The target is the bacterial phosphoribosylformylglycinamidine synthase subunit PurS.

Target sequence: MFEVKITINLKPTVNNPEGLTIKSSLESLGFSNLNSVRVGKNIIVKIDSDDKNEVILQVEEMCSKLLANPIIEQYEFDINQI

Starting nanobody, numbered sequentially along the chain: QVQLQESGGGSVQPGGSLTLSCAASGYDDDILIEGWFRQAPGKENEGVAAINIVSGRTTYADSVKGRFTISRDNAKDTVYLRMNSLKPEDTAIYYCASSRRVRYRGGDYDYWGQGTQVTVSS

Predicted structure:
């Protein structure tokens, strides 16, 4: 069995409205030295397989078909056998 | 021990082409990504292109899309960067790197080569 931790972020050139809202709110609370705030997604998938290469291919397909929009987002993932 | 050796750098005129090579040794089954980075004088490292060794998926920086192509010869553990339509802005030291994580962007790769200079000027 593998645990896959997938991180989905907006590309650096894409505005992150949630991050901008959080930055503004944090500044209102007195955190005034913030250069930037950006928000992404962390998706944890447990896959019942003992073939690491099969898991890599499967997760690539999940990201391409659903988890990430390739126009505005980028992804990475870590794979650990559990 | 993982070692990466770049070659193919040099000087070309604007509009020219170069192909960089990166020969790897000491890889195991846990190296998943190979990539090219570049650093121009006074700038931070920029990810240029990456390839997943298992899936063959490739990614490119927006600044090089349509001009640069990453490819890999699995039998030789060698990754290539074909650079076409070169511009003065492409002048940099180019580094080969590899990672045990599936990571396409960011400079947090595990292994790095020594770098090869690419200069684009008339």
């Amino acid at each position: 069995m593998f645990e896959v931790k997938i991180t989905i972020n907006l590309k650096p050139t894409v505005n992150n409205p949630e991050g901008l809202t959080i930055k503004s709110s944090l500044e209102s609370l007195g955190f005034s030295n913030l250069n930037s705030v950006r928000v992404g997604k962390n998706i944890i998938v447990k896959i019942d397989s003992d073939d690491k290469n099969e898991v890599i291919l499967q997760v690539e397909e999940m990201c391409s078909k659903l988890l990430a929009n390739p126009i505005i987002e980028q992804y990475e993932f870590d794979i650990n056998q559990i | 021990q993982v070692q990466l050796q770049e070659s193919g750098g040099g000087s070309v005129q604007p509009g020219g082409s170069l192909t960089l090579s990166c020969a790897a040794s000491g890889y195991d089954d846990d190296i998943l990504i190979e990539g090219w980075f570049r650093q121009a004088p006074g700038k931070e490292n920029e990810g240029v292109a990456a390839i997943n060794i298992v899936s063959g998926r490739t990614t490119y920086a927006d600044s090089v899309k349509g001009r640069f192509t990453i490819s890999r010869d699995n039998a030789k553990d060698t990754v290539y960067l074909r650079m076409n339509s070169l511009k003065p802005e492409d002048t940099a030291i180019y580094y080969c790197a590899s990672s045990r994580r599936v990571r396409y962007r960011g400079g947090d790769y595990d292994y790095w080569g020594q770098g090869t200079q690419v200069t684009v000027s008339s």

All structures and outcomes described here are unverified predictions from a structural model, not measurements.

## Mutant 1

Binding is examined for the V54K/R57Y/R101S mutant, and the predicted result is a loss relative to the starting design. The replacements fall in CDR2 and CDR3. Neither nanobody can be placed reliably on the target, so contacts cannot explain the difference. The starting design remains the current lead.

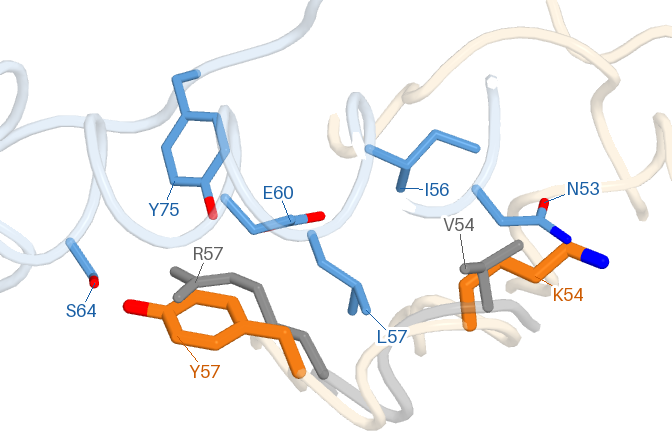
Binder R57Y and V54K with target N53, I56, L57 and E60, showing old side chains in gray, new ones in orange and target residues in blue. Throughout, dashed lines are the polar contacts of just the one model drawn; the discussion ignores those that don't recur across predictions.

## Mutant 2

The predicted affinity of I33Q/R103Y/Y104N is greatly improved. A defined binding mode now emerges. In CDR3, Y103 rests against target E76, while N104 lies against target Q74 and Y75 and hydrogen-bonds to the Y75 backbone through both its main chain and its side chain. A small amide plausibly suits this exposed strand backbone. Q33 in CDR1 makes no lasting target contact, although its contribution cannot be separated from the others. This mutant becomes the current lead.

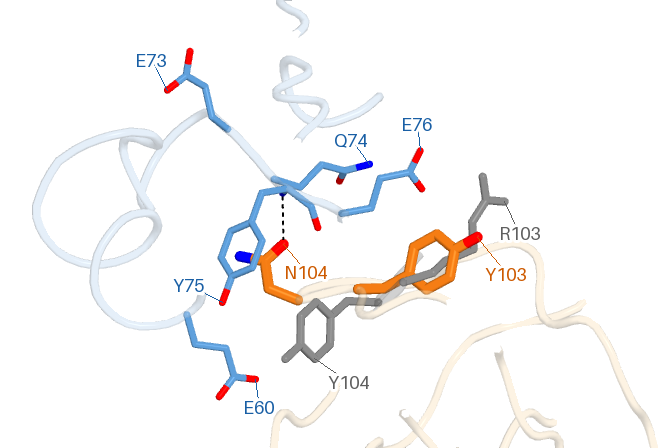
Binder Y104N and R103Y with target Q74, Y75 and E76.

## Mutant 3

The modelled interaction between the target and V54S/R100K/N104Y suffers severely. In the current lead, V54 in CDR2 sits against target helix residues N53 and I56, R100 grazes target D78, and N104 grips the strand. The mutant has no dependable binding mode. Losing a hydrophobic helix contact and restoring the bulky tyrosine at 104 are both plausible causes.

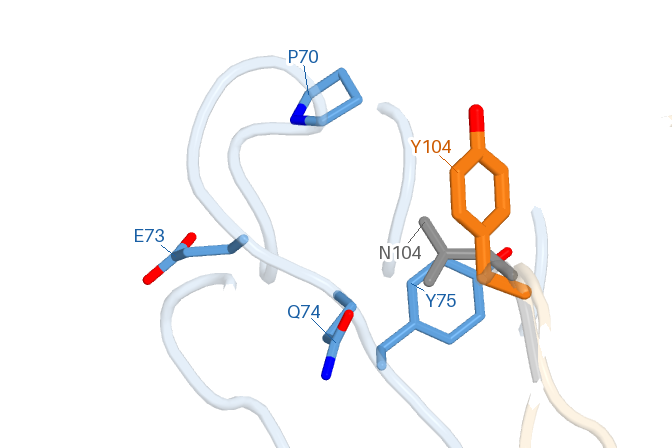
Binder N104Y with target P70, E73, Q74 and Y75.

## Mutant 4

Following Y103R/N104F/R105G, the complex shows strongly impaired predicted binding. R103 adds a salt bridge to target E76, and binder V102 gains contact with target E60. F104 meets target P70 and Y75 and keeps the main-chain bond, but cannot supply the side-chain bond of asparagine. G105 gives up the arginine's hydrogen bond to target Q74. These lost bonds may outweigh both the new salt bridge and the removal of a positive charge near target K11.

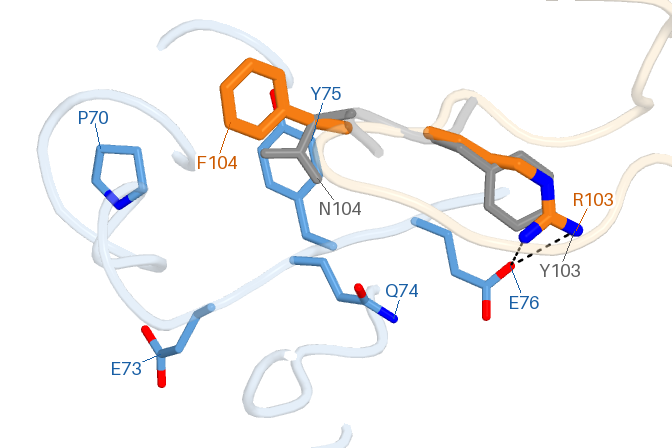
Binder N104F and Y103R with target P70, Y75 and E76.

## Mutant 5

For S55W/R57K/R105Q, the computed result is weaker binding than that of the current lead. In CDR2, W55 trades the serine's hydrogen bond to target E60 for contact with target L57, and K57 forms a salt bridge to E60, which the arginine only skimmed. Q105 merely brushes target K11 and Q74, while Y103 gains a hydrogen bond to target E76. The new contacts apparently do not repay the bonds lost at 55 and 105.

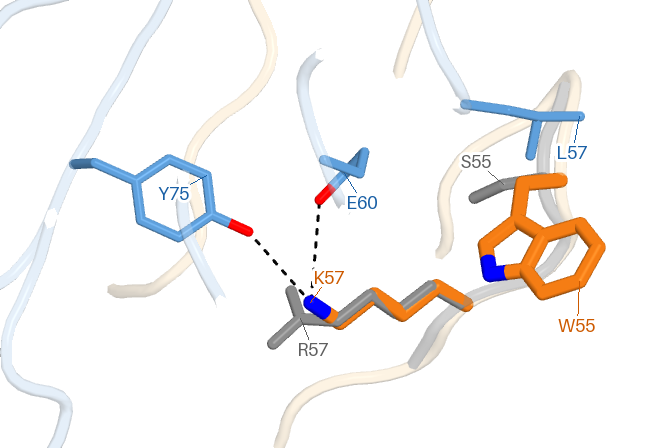
Binder S55W and R57K with target L57, E60 and Y75.

## Mutant 6

Predicted affinity for D29S/S55W/Y103N is heavily compromised. The current lead uses the D29 backbone in CDR1 to hydrogen-bond with target K52, S55 to bond with target E60, and Y103 to cover target E76. The mutant cannot be positioned with confidence. Because mutant 5 retains a binding mode with W55, the lost charge at 29 or ring at 103 may contribute.

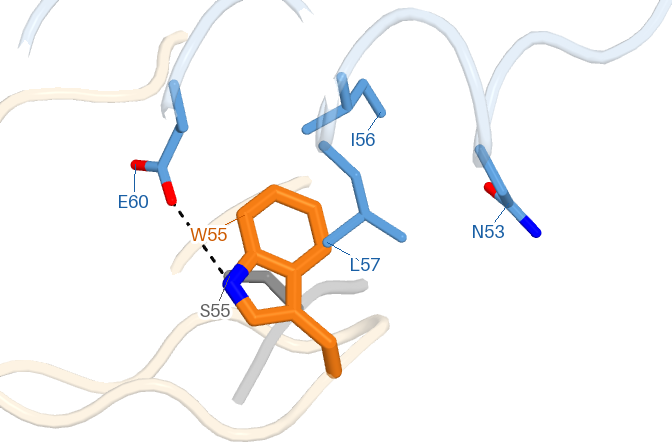
Binder S55W with target N53, I56, L57 and E60.

## Mutant 7

The predicted interaction of R57V/R101N/N104H with the target suffers greatly. No reliable complex is obtained. R57 has little contact to lose, but R101 lies along target E76, F77 and D78 and forms salt bridges with both acids, which a short, neutral asparagine cannot do. Histidine may also fit the target Y75 backbone less well than N104.

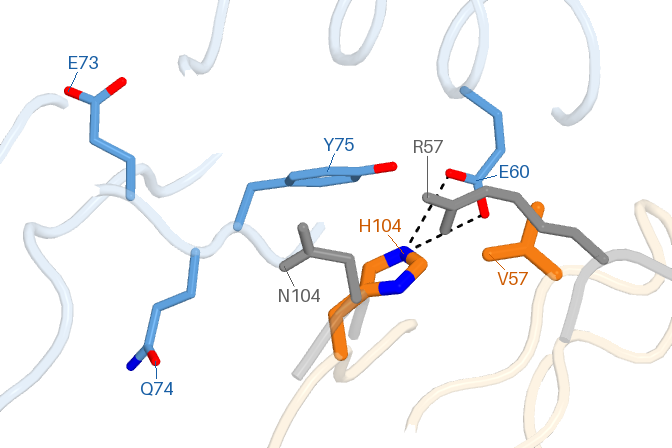
Binder N104H and R57V with target E60, Q74 and Y75.

## Mutant 8

Following Y103R/N104G/R105G, the model shows impaired binding. R103 again pairs with target E76 and V102 reaches target E60, but G104 keeps only the main-chain bond to target Y75, and G105 has only glancing contacts. The S55 bond to E60 and the R101 contact surface on target D78 are also lost. This mutant differs from mutant 4 only at 104 and loses less, suggesting that here a bulky ring costs more than having no side chain.

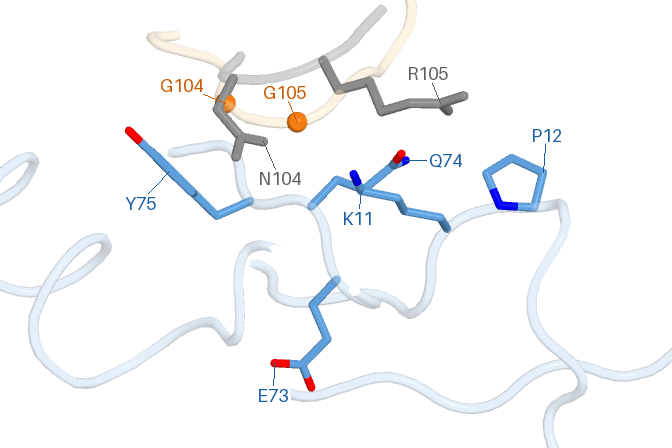
Binder N104G and R105G with target K11, Q74 and Y75.

## Mutant 9

The D29L/R100Y/R105Y mutant is predicted to lose binding strength relative to the current lead. L29 loses the backbone hydrogen bond to target K52, and Y100 is as peripheral to target D78 as the arginine was. Y105 no longer bonds to target Q74, although Y103 gains a bond to target E76. The larger hydrophobic groups seem to displace polar contacts without finding a surface to cover.

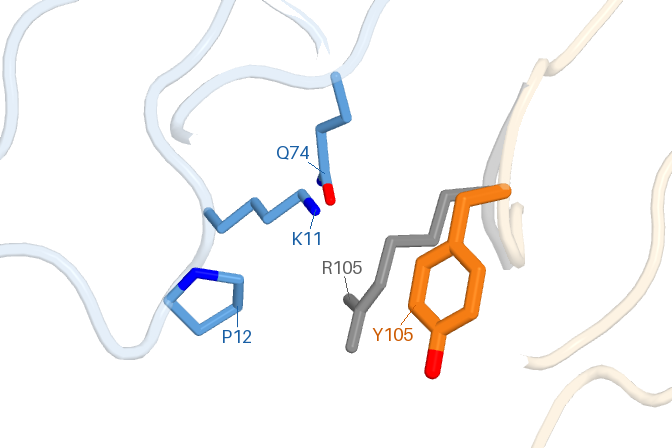
Binder R105Y with target K11, P12 and Q74.

## Mutant 10

Expected affinity for D29V/Y103F/N104G is severely compromised. The binding mode becomes uncertain. The replacements remove the acid near target K52, the hydroxyl of the ring over target E76, and the amide bonded to target Y75. G104 is compatible with a defined complex in mutant 8, so the combined losses are a likelier explanation than glycine alone.

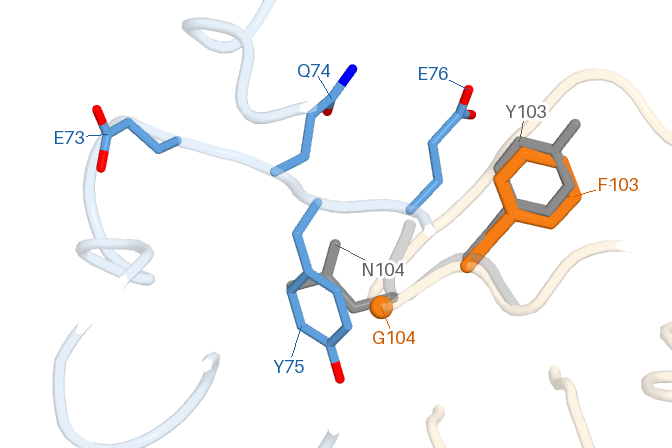
Binder N104G and Y103F with target Q74, Y75 and E76.

## Mutant 11

The computed interaction between the target and D29G/Y103N/R105K suffers badly. The model finds no trustworthy placement. Lysine keeps the positive charge near target K11 but lacks the guanidinium group of R105, which bonds to target Q74. As in mutant 6, both D29 beside target K52 and the Y103 ring on target E76 are removed, so their roles remain entangled.

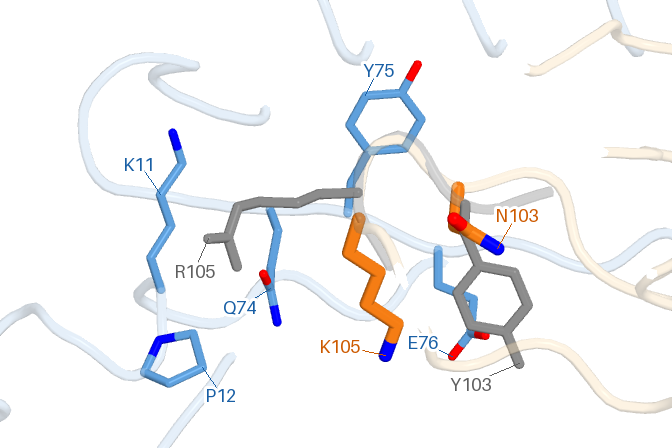
Binder R105K and Y103N with target K11, Q74 and E76.

## Mutant 12

Following D30Y/S55Y/R57W, the complex shows improved predicted binding. Y30 in CDR1 exchanges a salt bridge with target K52 for close contact with K52 and I79. Y55 lies across target N53, I56 and L57 and hydrogen-bonds to the N53 backbone, while W57 covers target L57 and E60. Broader coverage of the partly hydrophobic helix probably offsets the loss of the hydrogen bonds from binder S55 and N52 to E60. This mutant becomes the current lead.

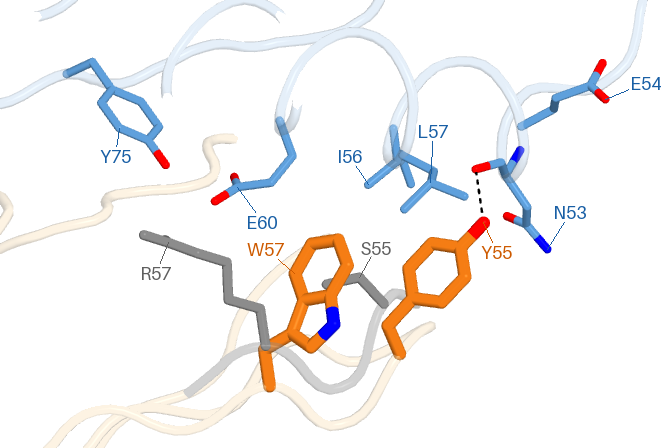
Binder S55Y and R57W with target N53, I56, L57 and E60.

## Mutant 13

For Y30D/N52R/Y55S, the predicted result is a gain over the current lead. The reversions restore the D30 salt bridge to target K52 and the S55 hydrogen bond to target E60. Where N52 in CDR2 only grazed target I56, R52 lies against E60, forms a salt bridge with it and hydrogen-bonds to target Y75, linking helix and strand. V54 gains contact with target L57, while W57 loses its hold on L57 and E60.

This mutant becomes the current lead. It differs from mutant 2 only by N52R and R57W, and the contacts point to the long, charged arginine as the likelier source of the advantage.

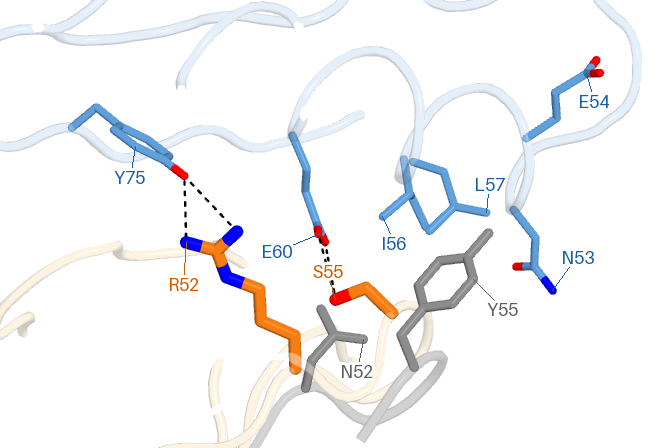
Binder Y55S and N52R with target I56, E60 and Y75.

## Mutant 14

Predicted affinity for R52I/S55P/Y103F is sharply compromised. The mutant has no well-defined position on the target. Isoleucine and proline cannot replace the bonds that R52 and S55 make to target E60, and proline may also distort CDR2. F103 removes a hydroxyl near target E76, so both acids face less polar partners.

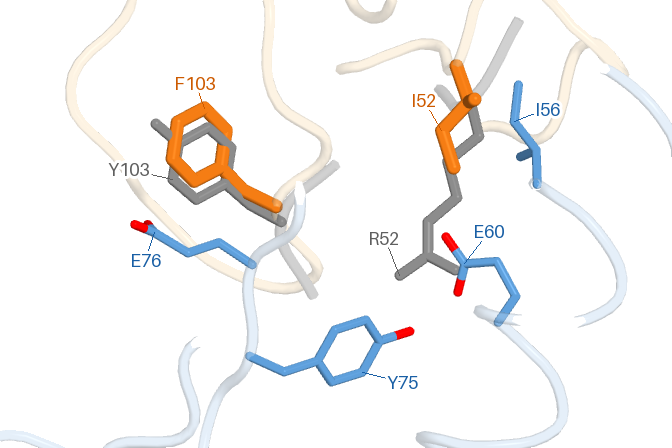
Binder R52I and Y103F with target E60, Y75 and E76.

## Mutant 15

The modelled interaction of L32Q/Y103F/N104T with the target suffers markedly. Q32 in CDR1 stays marginal, skimming target K52 and I56, and F103 still rests on target E76. T104 preserves the hydrogen bonds to target Y75, against which R52 now also lies, but loses contact with target Q74. The R105 bond to Q74 also disappears. This loosening may matter, but the contacts do not fully explain so large a loss.

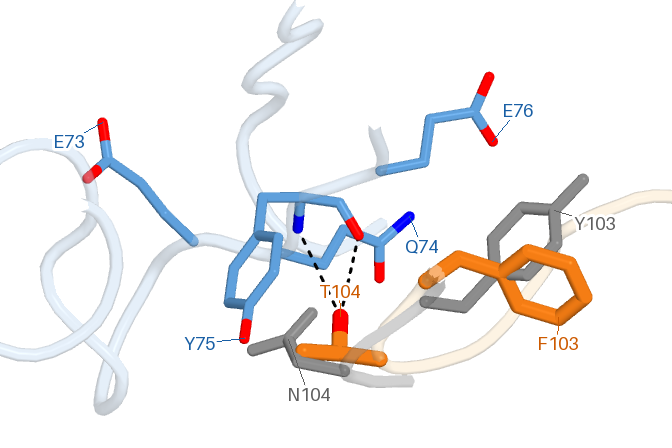
Binder N104T and Y103F with target Q74, Y75 and E76.

## Mutant 16

Following D29E/L32I/R101K, predicted binding is strongly impaired. E29 loses the backbone hydrogen bond and salt bridge that D29 makes with target K52 in the current lead. K101 contacts target F77 and D78 but drops the salt bridge to E76. I32 and W57 gain contact with target I56 and E60, respectively, yet R52 loses its bond to target Y75 and its close fit against E60, and V54 leaves I56. Reach and shape evidently matter even when charge is conserved.

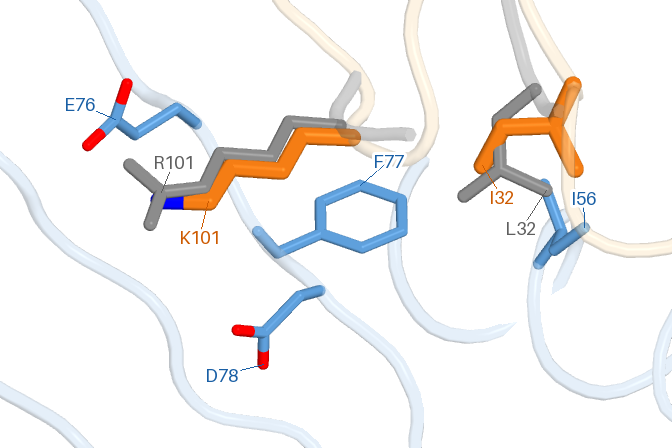
Binder R101K and L32I with target I56, E76, F77 and D78.

## Mutant 17

For R100G/Y103F/N104W, the computed result is a large loss of binding relative to the current lead. G100 remains peripheral, and F103 still covers target E76. W104 keeps the main-chain bond and contact with target Q74 and Y75, but lacks the asparagine's side-chain bond. R101 also leaves target F77 and R105 loses its bond to Q74, suggesting that the bulky indole or flexible glycine disturbs the seating of CDR3.

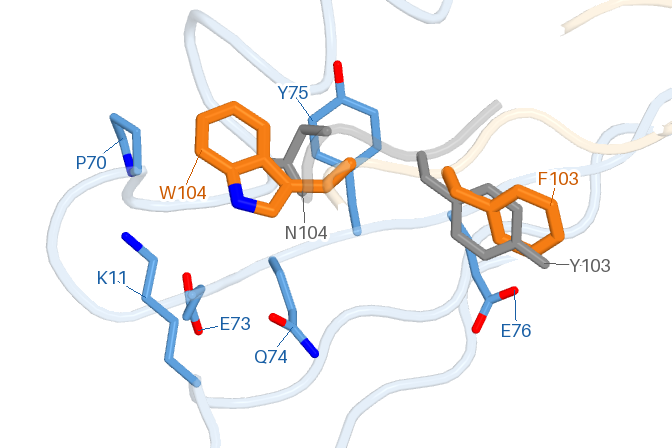
Binder N104W and Y103F with target Q74, Y75 and E76.

## Overall lead and target preferences

Mutant 13 is the best design overall. It carries I33Q, N52R, R57W, R103Y and Y104N, has a confidently modelled interface, and is predicted to bind far better than the starting nanobody.

Final sequence: QVQLQESGGGSVQPGGSLTLSCAASGYDDDILQEGWFRQAPGKENEGVAAIRIVSGWTTYADSVKGRFTISRDNAKDTVYLRMNSLKPEDTAIYYCASSRRVYNRGGDYDYWGQGTQVTVSS

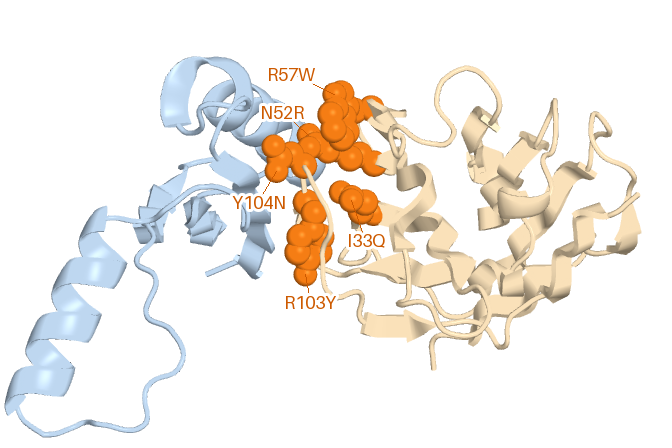
The whole final complex, with the target in pale blue, the binder in pale orange and side chains that differ from the start as orange spheres.

The predictions favor a CDR3 that pairs with the target strand, with main-chain hydrogen bonds from binder V102 to target F77 and from binder N104 to target Y75. The preferred side chains are arginine at 101 for a salt bridge to target E76, tyrosine at 103 to lie over that acid, and asparagine at 104 to bond with the Y75 backbone. Arginine at 105 bonds to target Q74 and is favored despite the nearby like charge of target K11.

On the target helix, the predictions favor arginine at binder position 52 and serine at 55 around E60, a small hydrophobic valine at 54 against N53, I56 and L57, and aspartates at 29 and 30 beside K52. Aromatic residues at 30, 55 and 57 offer an alternative way to cover this face.

Because replacements are made in groups, individual preferences remain inferences. The predictions argue against bulky rings at binder position 104, losing the tyrosine at 103, stripping target E60 of polar partners, and assuming that lysine can stand in for arginine, or glutamate for aspartate, at these contacts.